Mutating a nanobody against a CENP-V/GFA domain-containing protein

The target was a CENP-V/GFA domain-containing protein from leotiomyceta, possibly a single domain of it.

Target sequence: MEGECLCKAVAVKVNDDNLFGEQRRGHLCHCNNCRKVAGGIFGTNLTIEEEKVEFPKGKDNIKVYSDPDTLSGTPVKRYFCQTCGVPIMSITPIFKGKIILKLGLYPKVPVPEWESFAERRQRWETPFEGTIQYKTKSFGEKLPGSPEKAEKVQFQQ

Starting nanobody, numbered sequentially rather than by an antibody scheme: EVQLVESGGGLVQPGGSLRLSCAASGVTSSNYGMGWFRQAPGKGREFVATHTRYNGKVRTNYADSVKGRFTISRDNAGNSVYLQMNSLRAEDTAVYYCLFFDFDSTSLFSEGFYWGQGTQVTVSS

A model of the two together, with the target as the first chain:
Amino acid sequence: MEGECLCKAVAVKVNDDNLFGEQRRGHLCHCNNCRKVAGGIFGTNLTIEEEKVEFPKGKDNIKVYSDPDTLSGTPVKRYFCQTCGVPIMSITPIFKGKIILKLGLYPKVPVPEWESFAERRQRWETPFEGTIQYKTKSFGEKLPGSPEKAEKVQFQQ
Amino acid sequence: EVQLVESGGGLVQPGGSLRLSCAASGVTSSNYGMGWFRQAPGKGREFVATHTRYNGKVRTNYADSVKGRFTISRDNAGNSVYLQMNSLRAEDTAVYYCLFFDFDSTSLFSEGFYWGQGTQVTVSS
Repeated sequence: MEGECLCKAVAVKVNDDNLFGEQRRGHLCHCNNCRKVAGGIFGTNLTIEEEKVEFPKGKDNIKVYSDPDTLSGTPVKRYFCQTCGVPIMSITPIFKGKIILKLGLYPKVPVPEWESFAERRQRWETPFEGTIQYKTKSFGEKLPGSPEKAEKVQFQQ
Repeated sequence: EVQLVESGGGLVQPGGSLRLSCAASGVTSSNYGMGWFRQAPGKGREFVATHTRYNGKVRTNYADSVKGRFTISRDNAGNSVYLQMNSLRAEDTAVYYCLFFDFDSTSLFSEGFYWGQGTQVTVSS
């Protein structure tokens, strides 16, 4: 799976054969910081092993914002293209050896498996069908009516 | 590189207290944080407390499970952080890891995060 930032200075390659299969790893986050980073109503994320990610182009064009003020109480490093400002990825100590890719770079996006901070969803939104609904932190307390596991989906080519 | 030395773990009865220490060496950044994470047997590593300094602003954060019982503090003259743990419970039993994170690091991936080797805390009657 390959994506690029808006100005095309940065390209990212993800080497995983299961992203469009049963173990998709995609997830959404409704926390305020993820919305600000995305410039939208939720963040779109892929948490994946750092060794599966390559930068075919523009690695030196990536700049970091070190965010000390998160709802989890832990710091987050937020990486973006210094030319066009598009978010590329985030890193947090909680996810040792993994990075959180921002899915807006990619033409095809894995169907999300869960939503975090789902209690903060805008009142006019509905949950995505078949996603696990976490009240706050991923893998924590679920909202009432959340599925126990993510539903299988048909991929559209 | 930053190196961390943890100390102060041990065996304590429920309701007891312990004080953990972590000394950092090789620090070159003026914007950094230090903190404590813990890992109980069969569980993932979880956040306990952080003390951060960023652009002159100091902030502390605690996990809800330890608020009011644990206090994080820092040595004014050095790069050491302390965790005062009071009213200890059986569920506080874990290996406690010191974390150092460098807010000025521009490196990709896991660079700028440094972990200690851990110190065991056991709360048992």

All structures and changes in binding described here were predicted, not measured.

With L99I/E111N in place, predicted binding stayed about level. Both positions lay in the binder's CDR3 loop. Isoleucine rested against target P93 just as leucine had, while E111 had only grazed target K77 and its replacement made no lasting contact. The starting design remained the incumbent, the best design so far.

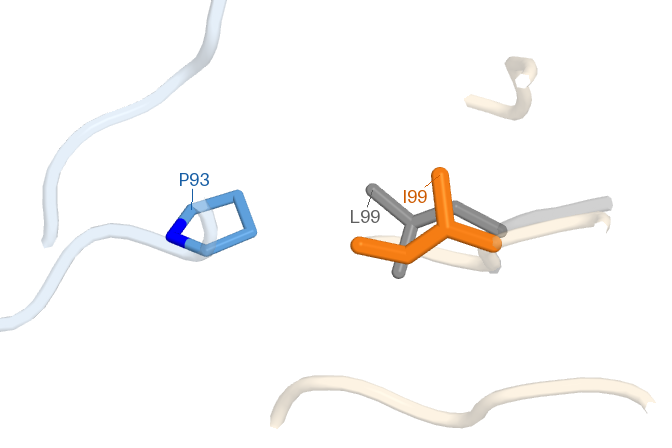
L99I beside target P93, with the old side chain in gray, the new one in orange and the target in blue. Dashes in these pictures mark polar contacts in a single prediction; the discussion ignores those that don't recur across predictions.

Given F101L/F109V in CDR3, the binder was expected to bind far worse. Binder F101 had lain against target P75, and F109 against target E50, F55 and I99. The variant could not be placed reliably on the target, so neither lost ring could be singled out as the cause.

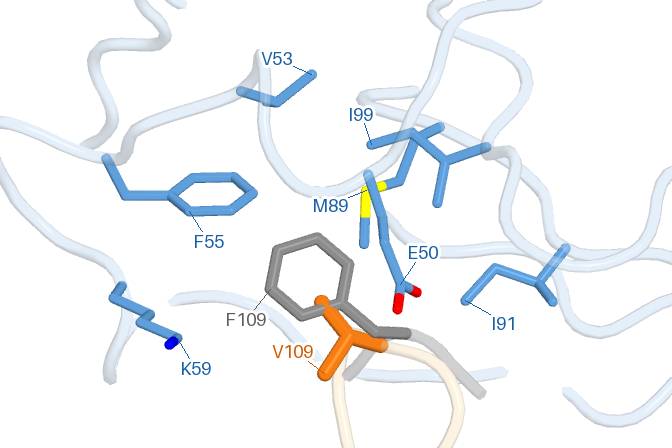
F109V among target E50, V53, F55, K59, M89, I91 and I99.

As a variant of the incumbent, L108I/F109L was a stronger predicted binder and took its place. In CDR3, I108 kept leucine's contacts with target K59, Y79 and M89 and added F55 and I62, whereas L109 retained only target E50. In CDR2, T50 gained a hydrogen bond to the backbone of target S72. Isoleucine may have fitted its largely hydrophobic patch better, although it was not tested alone.

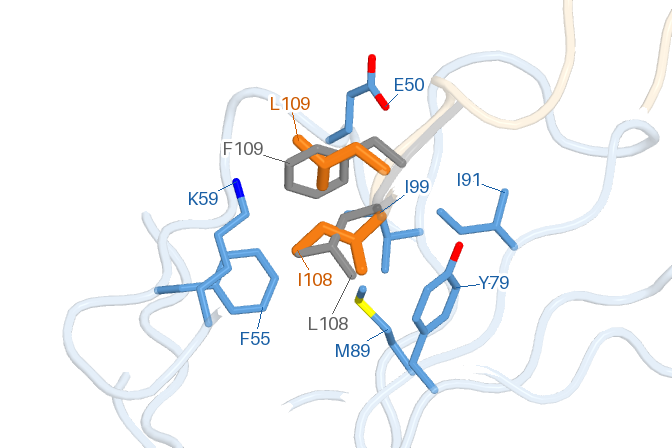
L108I/F109L with target E50, F55, K59, Y79, M89, I91 and I99.

F101V, applied to this new incumbent, yielded a far looser binder in the prediction. The ring had covered target loop residues G73, T74 and P75, and with valine no dependable binding arrangement emerged. A small branched side chain probably could not replace that broad, flat surface.

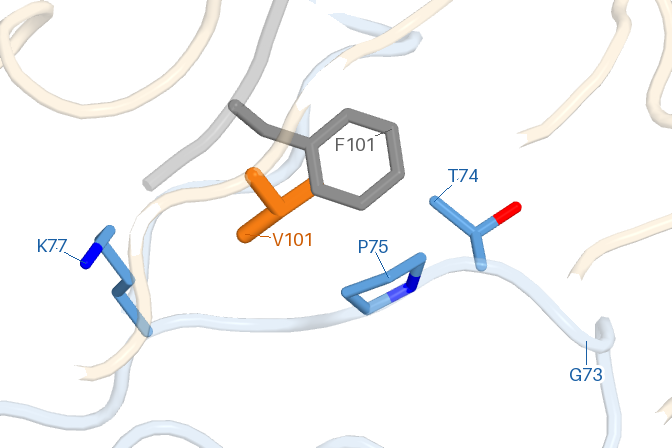
F101V near target G73, T74, P75 and K77.

Introduced into the binder, I108H/L109K left the computed affinity roughly conserved, and the incumbent stood. H108 still met target K59, I62, Y79 and M89, though not F55. Leucine at 109 had leaned on target E50, but lysine only brushed it, forming no salt bridge despite the opposite charges.

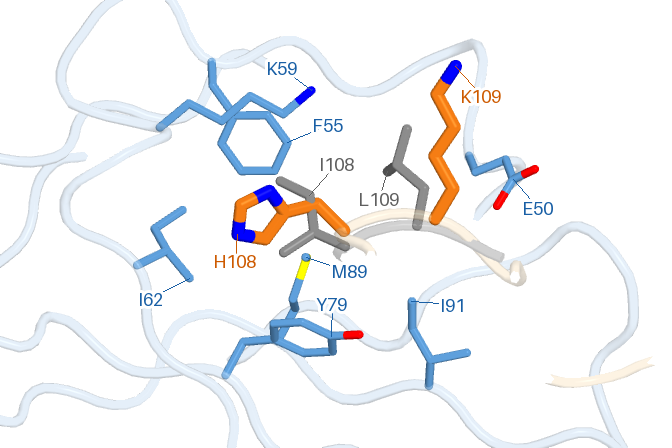
I108H/L109K with target E50, F55, K59, I62, Y79, M89 and I91.

Modeling suggested that, upon F113I, the binder lost affinity. This CDR3 phenylalanine had spanned target P75, K77, I91 and P93, while isoleucine merely skimmed K77 and I91. Hydrophobic character alone seemed insufficient without the reach of the ring, and F113 was kept.

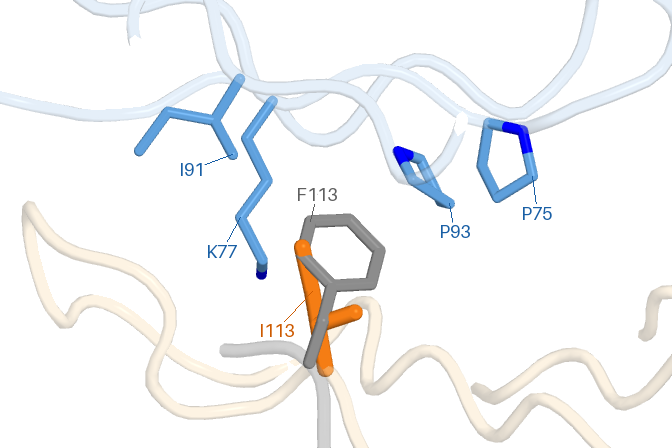
F113I beside target P75, K77, I91 and P93.

With S110H in CDR3, predicted binding hardly moved, and the mutation was not adopted. Serine had hydrogen-bonded to target E50 through its backbone and side chain, whereas histidine found no stable partner. Those bonds apparently contributed little, as often happens where water competes for polar groups.

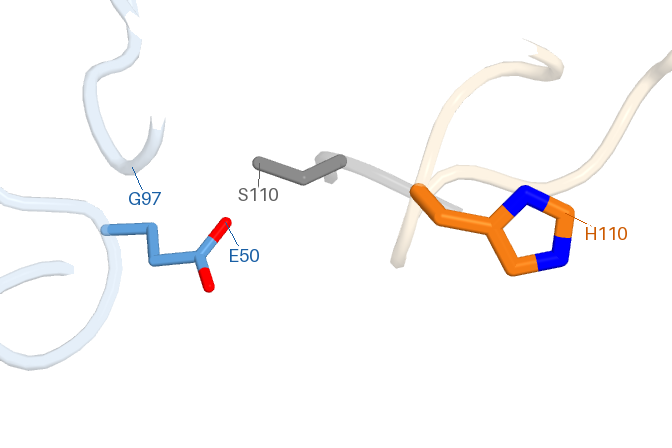
S110H with target E50 and G97.

A binder given D102K/T106Q was predicted to bind worse. In CDR3, the backbone of D102 had hydrogen-bonded to target K77, and T106 had sat against target V64. Both interactions faded to glancing contact. The new lysine might have been repelled by target K77, but its effect could not be separated from the glutamine's.

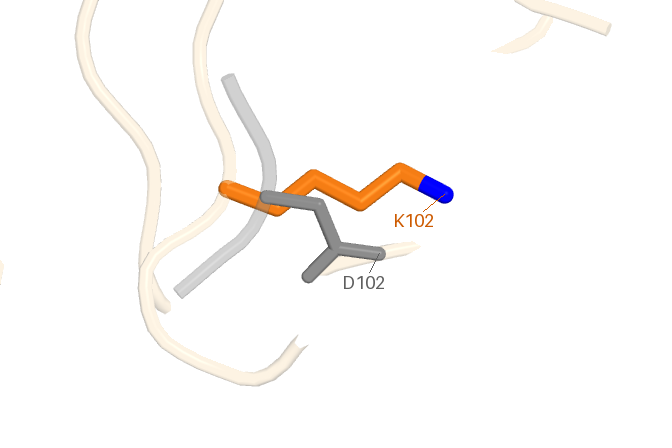
Close-up of the binder's D102K mutation.

As a variant of the incumbent, F101H/L109K was a far weaker predicted binder. F101 had covered target G73 through P75 and L109 had touched target E50, but the new complex was too uncertain to interpret. Since K109 had been tolerated alongside H108, suspicion fell on the loss of F101.

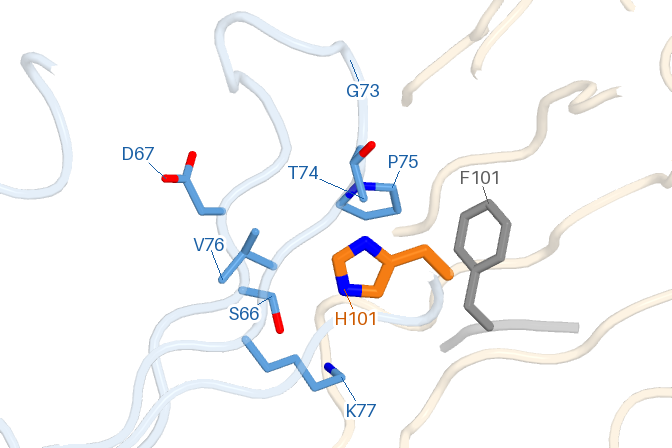
F101H among target S66, D67, G73, T74, P75, V76 and K77.

S105Y, applied to the incumbent, yielded a roughly equivalent binder in the model and was not carried forward. Either residue at this CDR3 position hydrogen-bonded to target K77 through its backbone, which may explain why a much larger side chain mattered so little.

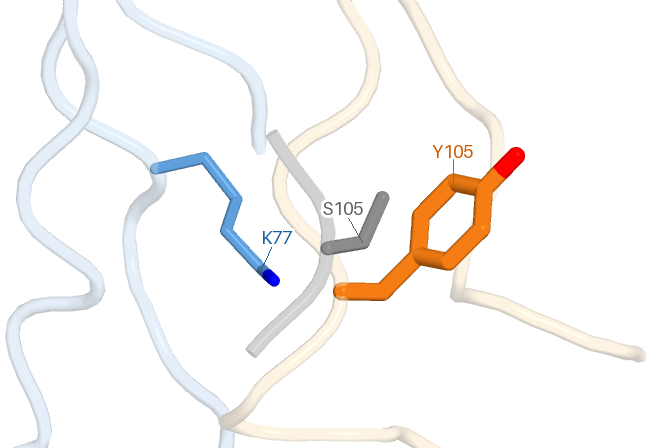
S105Y next to target K77.

Introduced together, N55R/S110N improved the predicted affinity and became part of the incumbent. Position 55 in CDR2 had no persistent target contact before or after, and N110 gave up serine's bonds to target E50. Nearby, binder E111 gained a backbone hydrogen bond to target K77 but came close to the like-charged E50, while binder S105 and S107 lost their backbone bonds to the target. These contacts did not explain the gain.

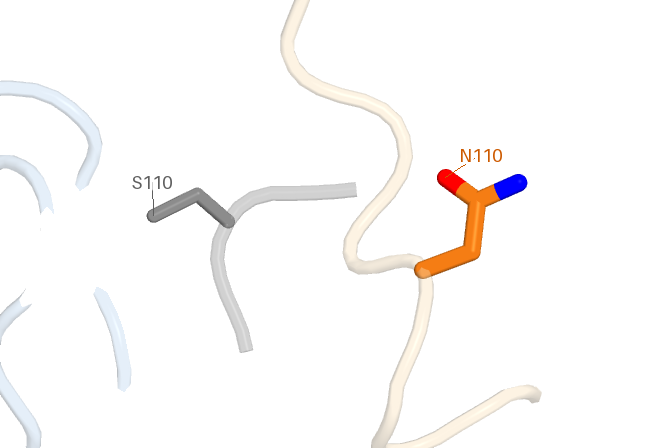
S110N, with the old binder laid onto the new pose.

Modeling suggested that, upon T50W/S107T, the binder lost a great deal of affinity. Tryptophan traded threonine's hydrogen bond to the backbone of target S72 for contact with P75. The binder shifted, its T52 and N61 leaving target G73 and S72. Since T107 in CDR3 restored a backbone bond to target Y79, the bulky tryptophan seemed the likelier cause.

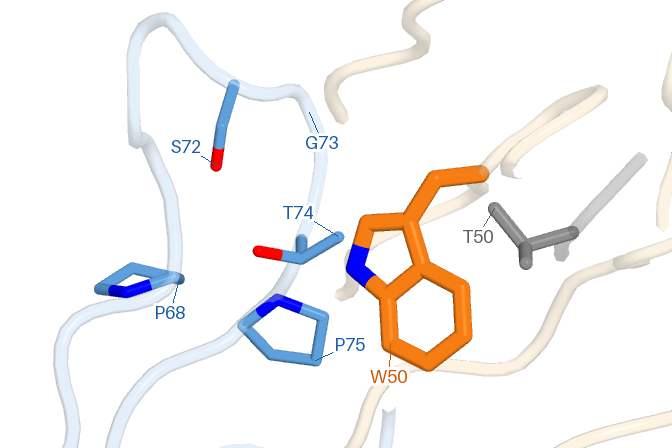
T50W with target P68, S72, G73, T74 and P75.

With L99I/L109E in place, computed binding stayed about level, leaving the incumbent unchanged. Isoleucine again preserved contact with target P93. L109 had by now settled against target K59, yet glutamate formed no lasting interaction there, another sign that position 109 contributed little.

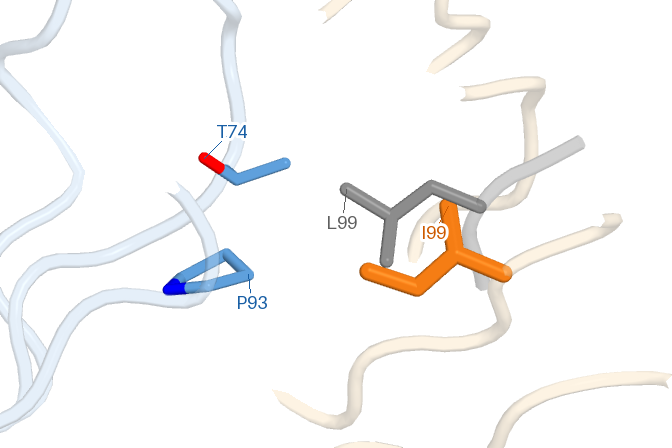
L99I beside target T74 and P93.

Given E111P, the binder was expected to bind better, and this variant became the incumbent. Proline kept the backbone hydrogen bond to target K77 and the contact with I91, while removing a negative charge near target E50. Binder S105 and S107 regained backbone bonds to target K77 and Y79. Relief of repulsion and a stiffer CDR3 were both plausible reasons. E111N had removed the same charge without benefit, but alongside L99I and in a design that lacked the close approach to E50.

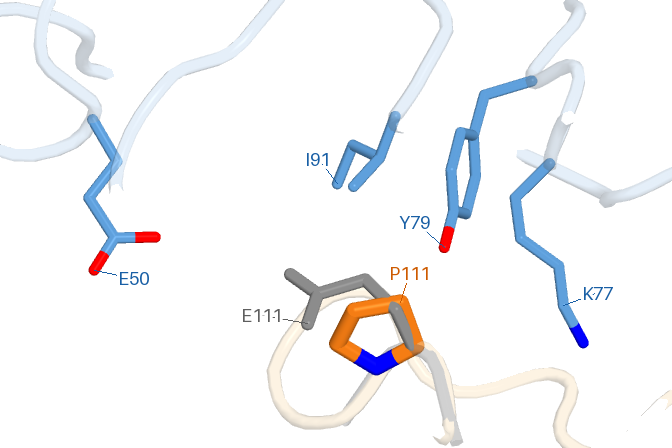
E111P with target E50, K77, Y79 and I91.

As a variant of that incumbent, T50Y/F101H was a much weaker predicted binder. Like tryptophan, Y50 exchanged the bond to target S72 for contact with P75. H101 touched target P75 and hydrogen-bonded to K77, but no longer covered G73 and T74. The new bond evidently did not offset the losses, for which either mutation could have been responsible.

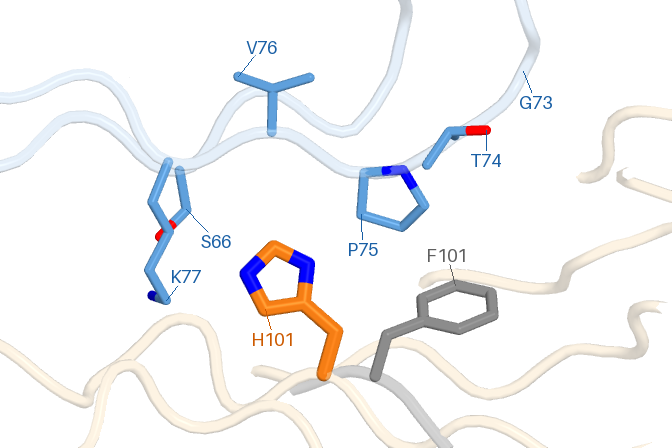
F101H near target S66, G73, T74, P75, V76 and K77.

F103L/F113I, applied to the incumbent, yielded a far looser binder in the model. In CDR3, F103 had contacted target P68 and P75 and made a backbone hydrogen bond to S66, but leucine kept only P75. F113 had reached target P75, K77, I91, T92 and P93, but isoleucine kept only P93. The drop exceeded that for F113I alone, suggesting that F103 also mattered, although the incumbents differed.

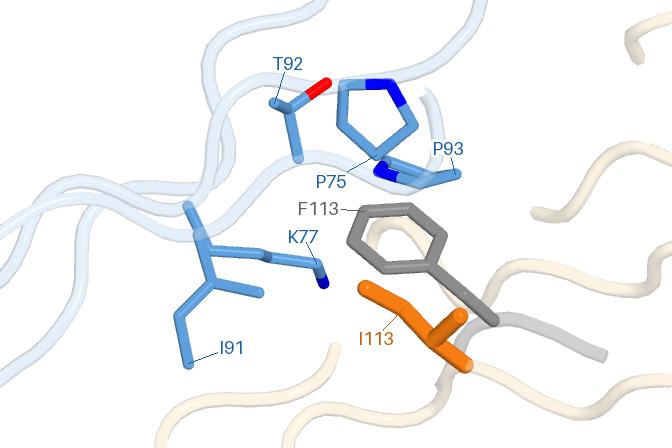
F113I with target P75, K77, I91, T92 and P93.

The best design overall carried N55R/L108I/F109L/S110N/E111P. It was predicted to bind far better than the starting nanobody, and its interface was modeled with confidence.

Final sequence: EVQLVESGGGLVQPGGSLRLSCAASGVTSSNYGMGWFRQAPGKGREFVATHTRYRGKVRTNYADSVKGRFTISRDNAGNSVYLQMNSLRAEDTAVYYCLFFDFDSTSILNPGFYWGQGTQVTVSS

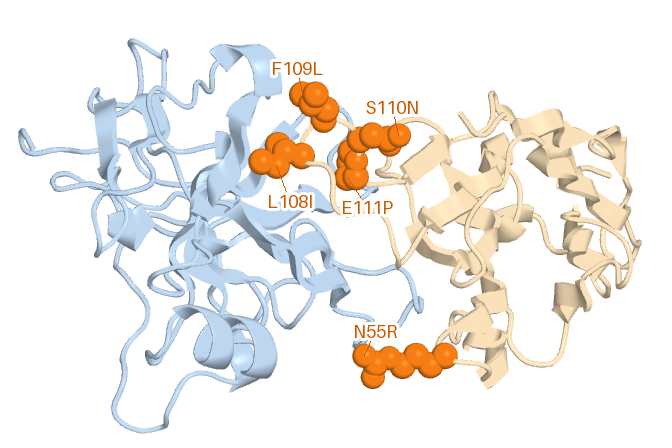
The whole final complex, with the target in pale blue, the binder in pale orange and side chains that differ from the start as orange spheres.

Against this target, the predictions favored phenylalanines at binder positions 101, 103 and 113, gathered around target P75 and extending toward P68 and P93. The evidence was firmest at 101 and 113, where single mutations isolated the effect. They also favored isoleucine at 108, introduced with leucine at 109, against target K59, I62, Y79 and M89, although histidine was tolerated. Proline was preferred to glutamate at 111, near target E50, and CDR3 backbone hydrogen bonds to target S66, K77 and Y79 accompanied the best design. A small hydrogen-bonding threonine appeared to suit binder position 50, facing target S72.

Binder positions 105, 109 and 110 accepted varied side chains, though variants with either charge at 109 brought no predicted gain. The changes to avoid were replacing the central phenylalanines with aliphatic residues or, at 101, histidine, and, on the evidence of paired mutations, placing a bulky aromatic at 50 or combining lysine at 102 with glutamine at 106.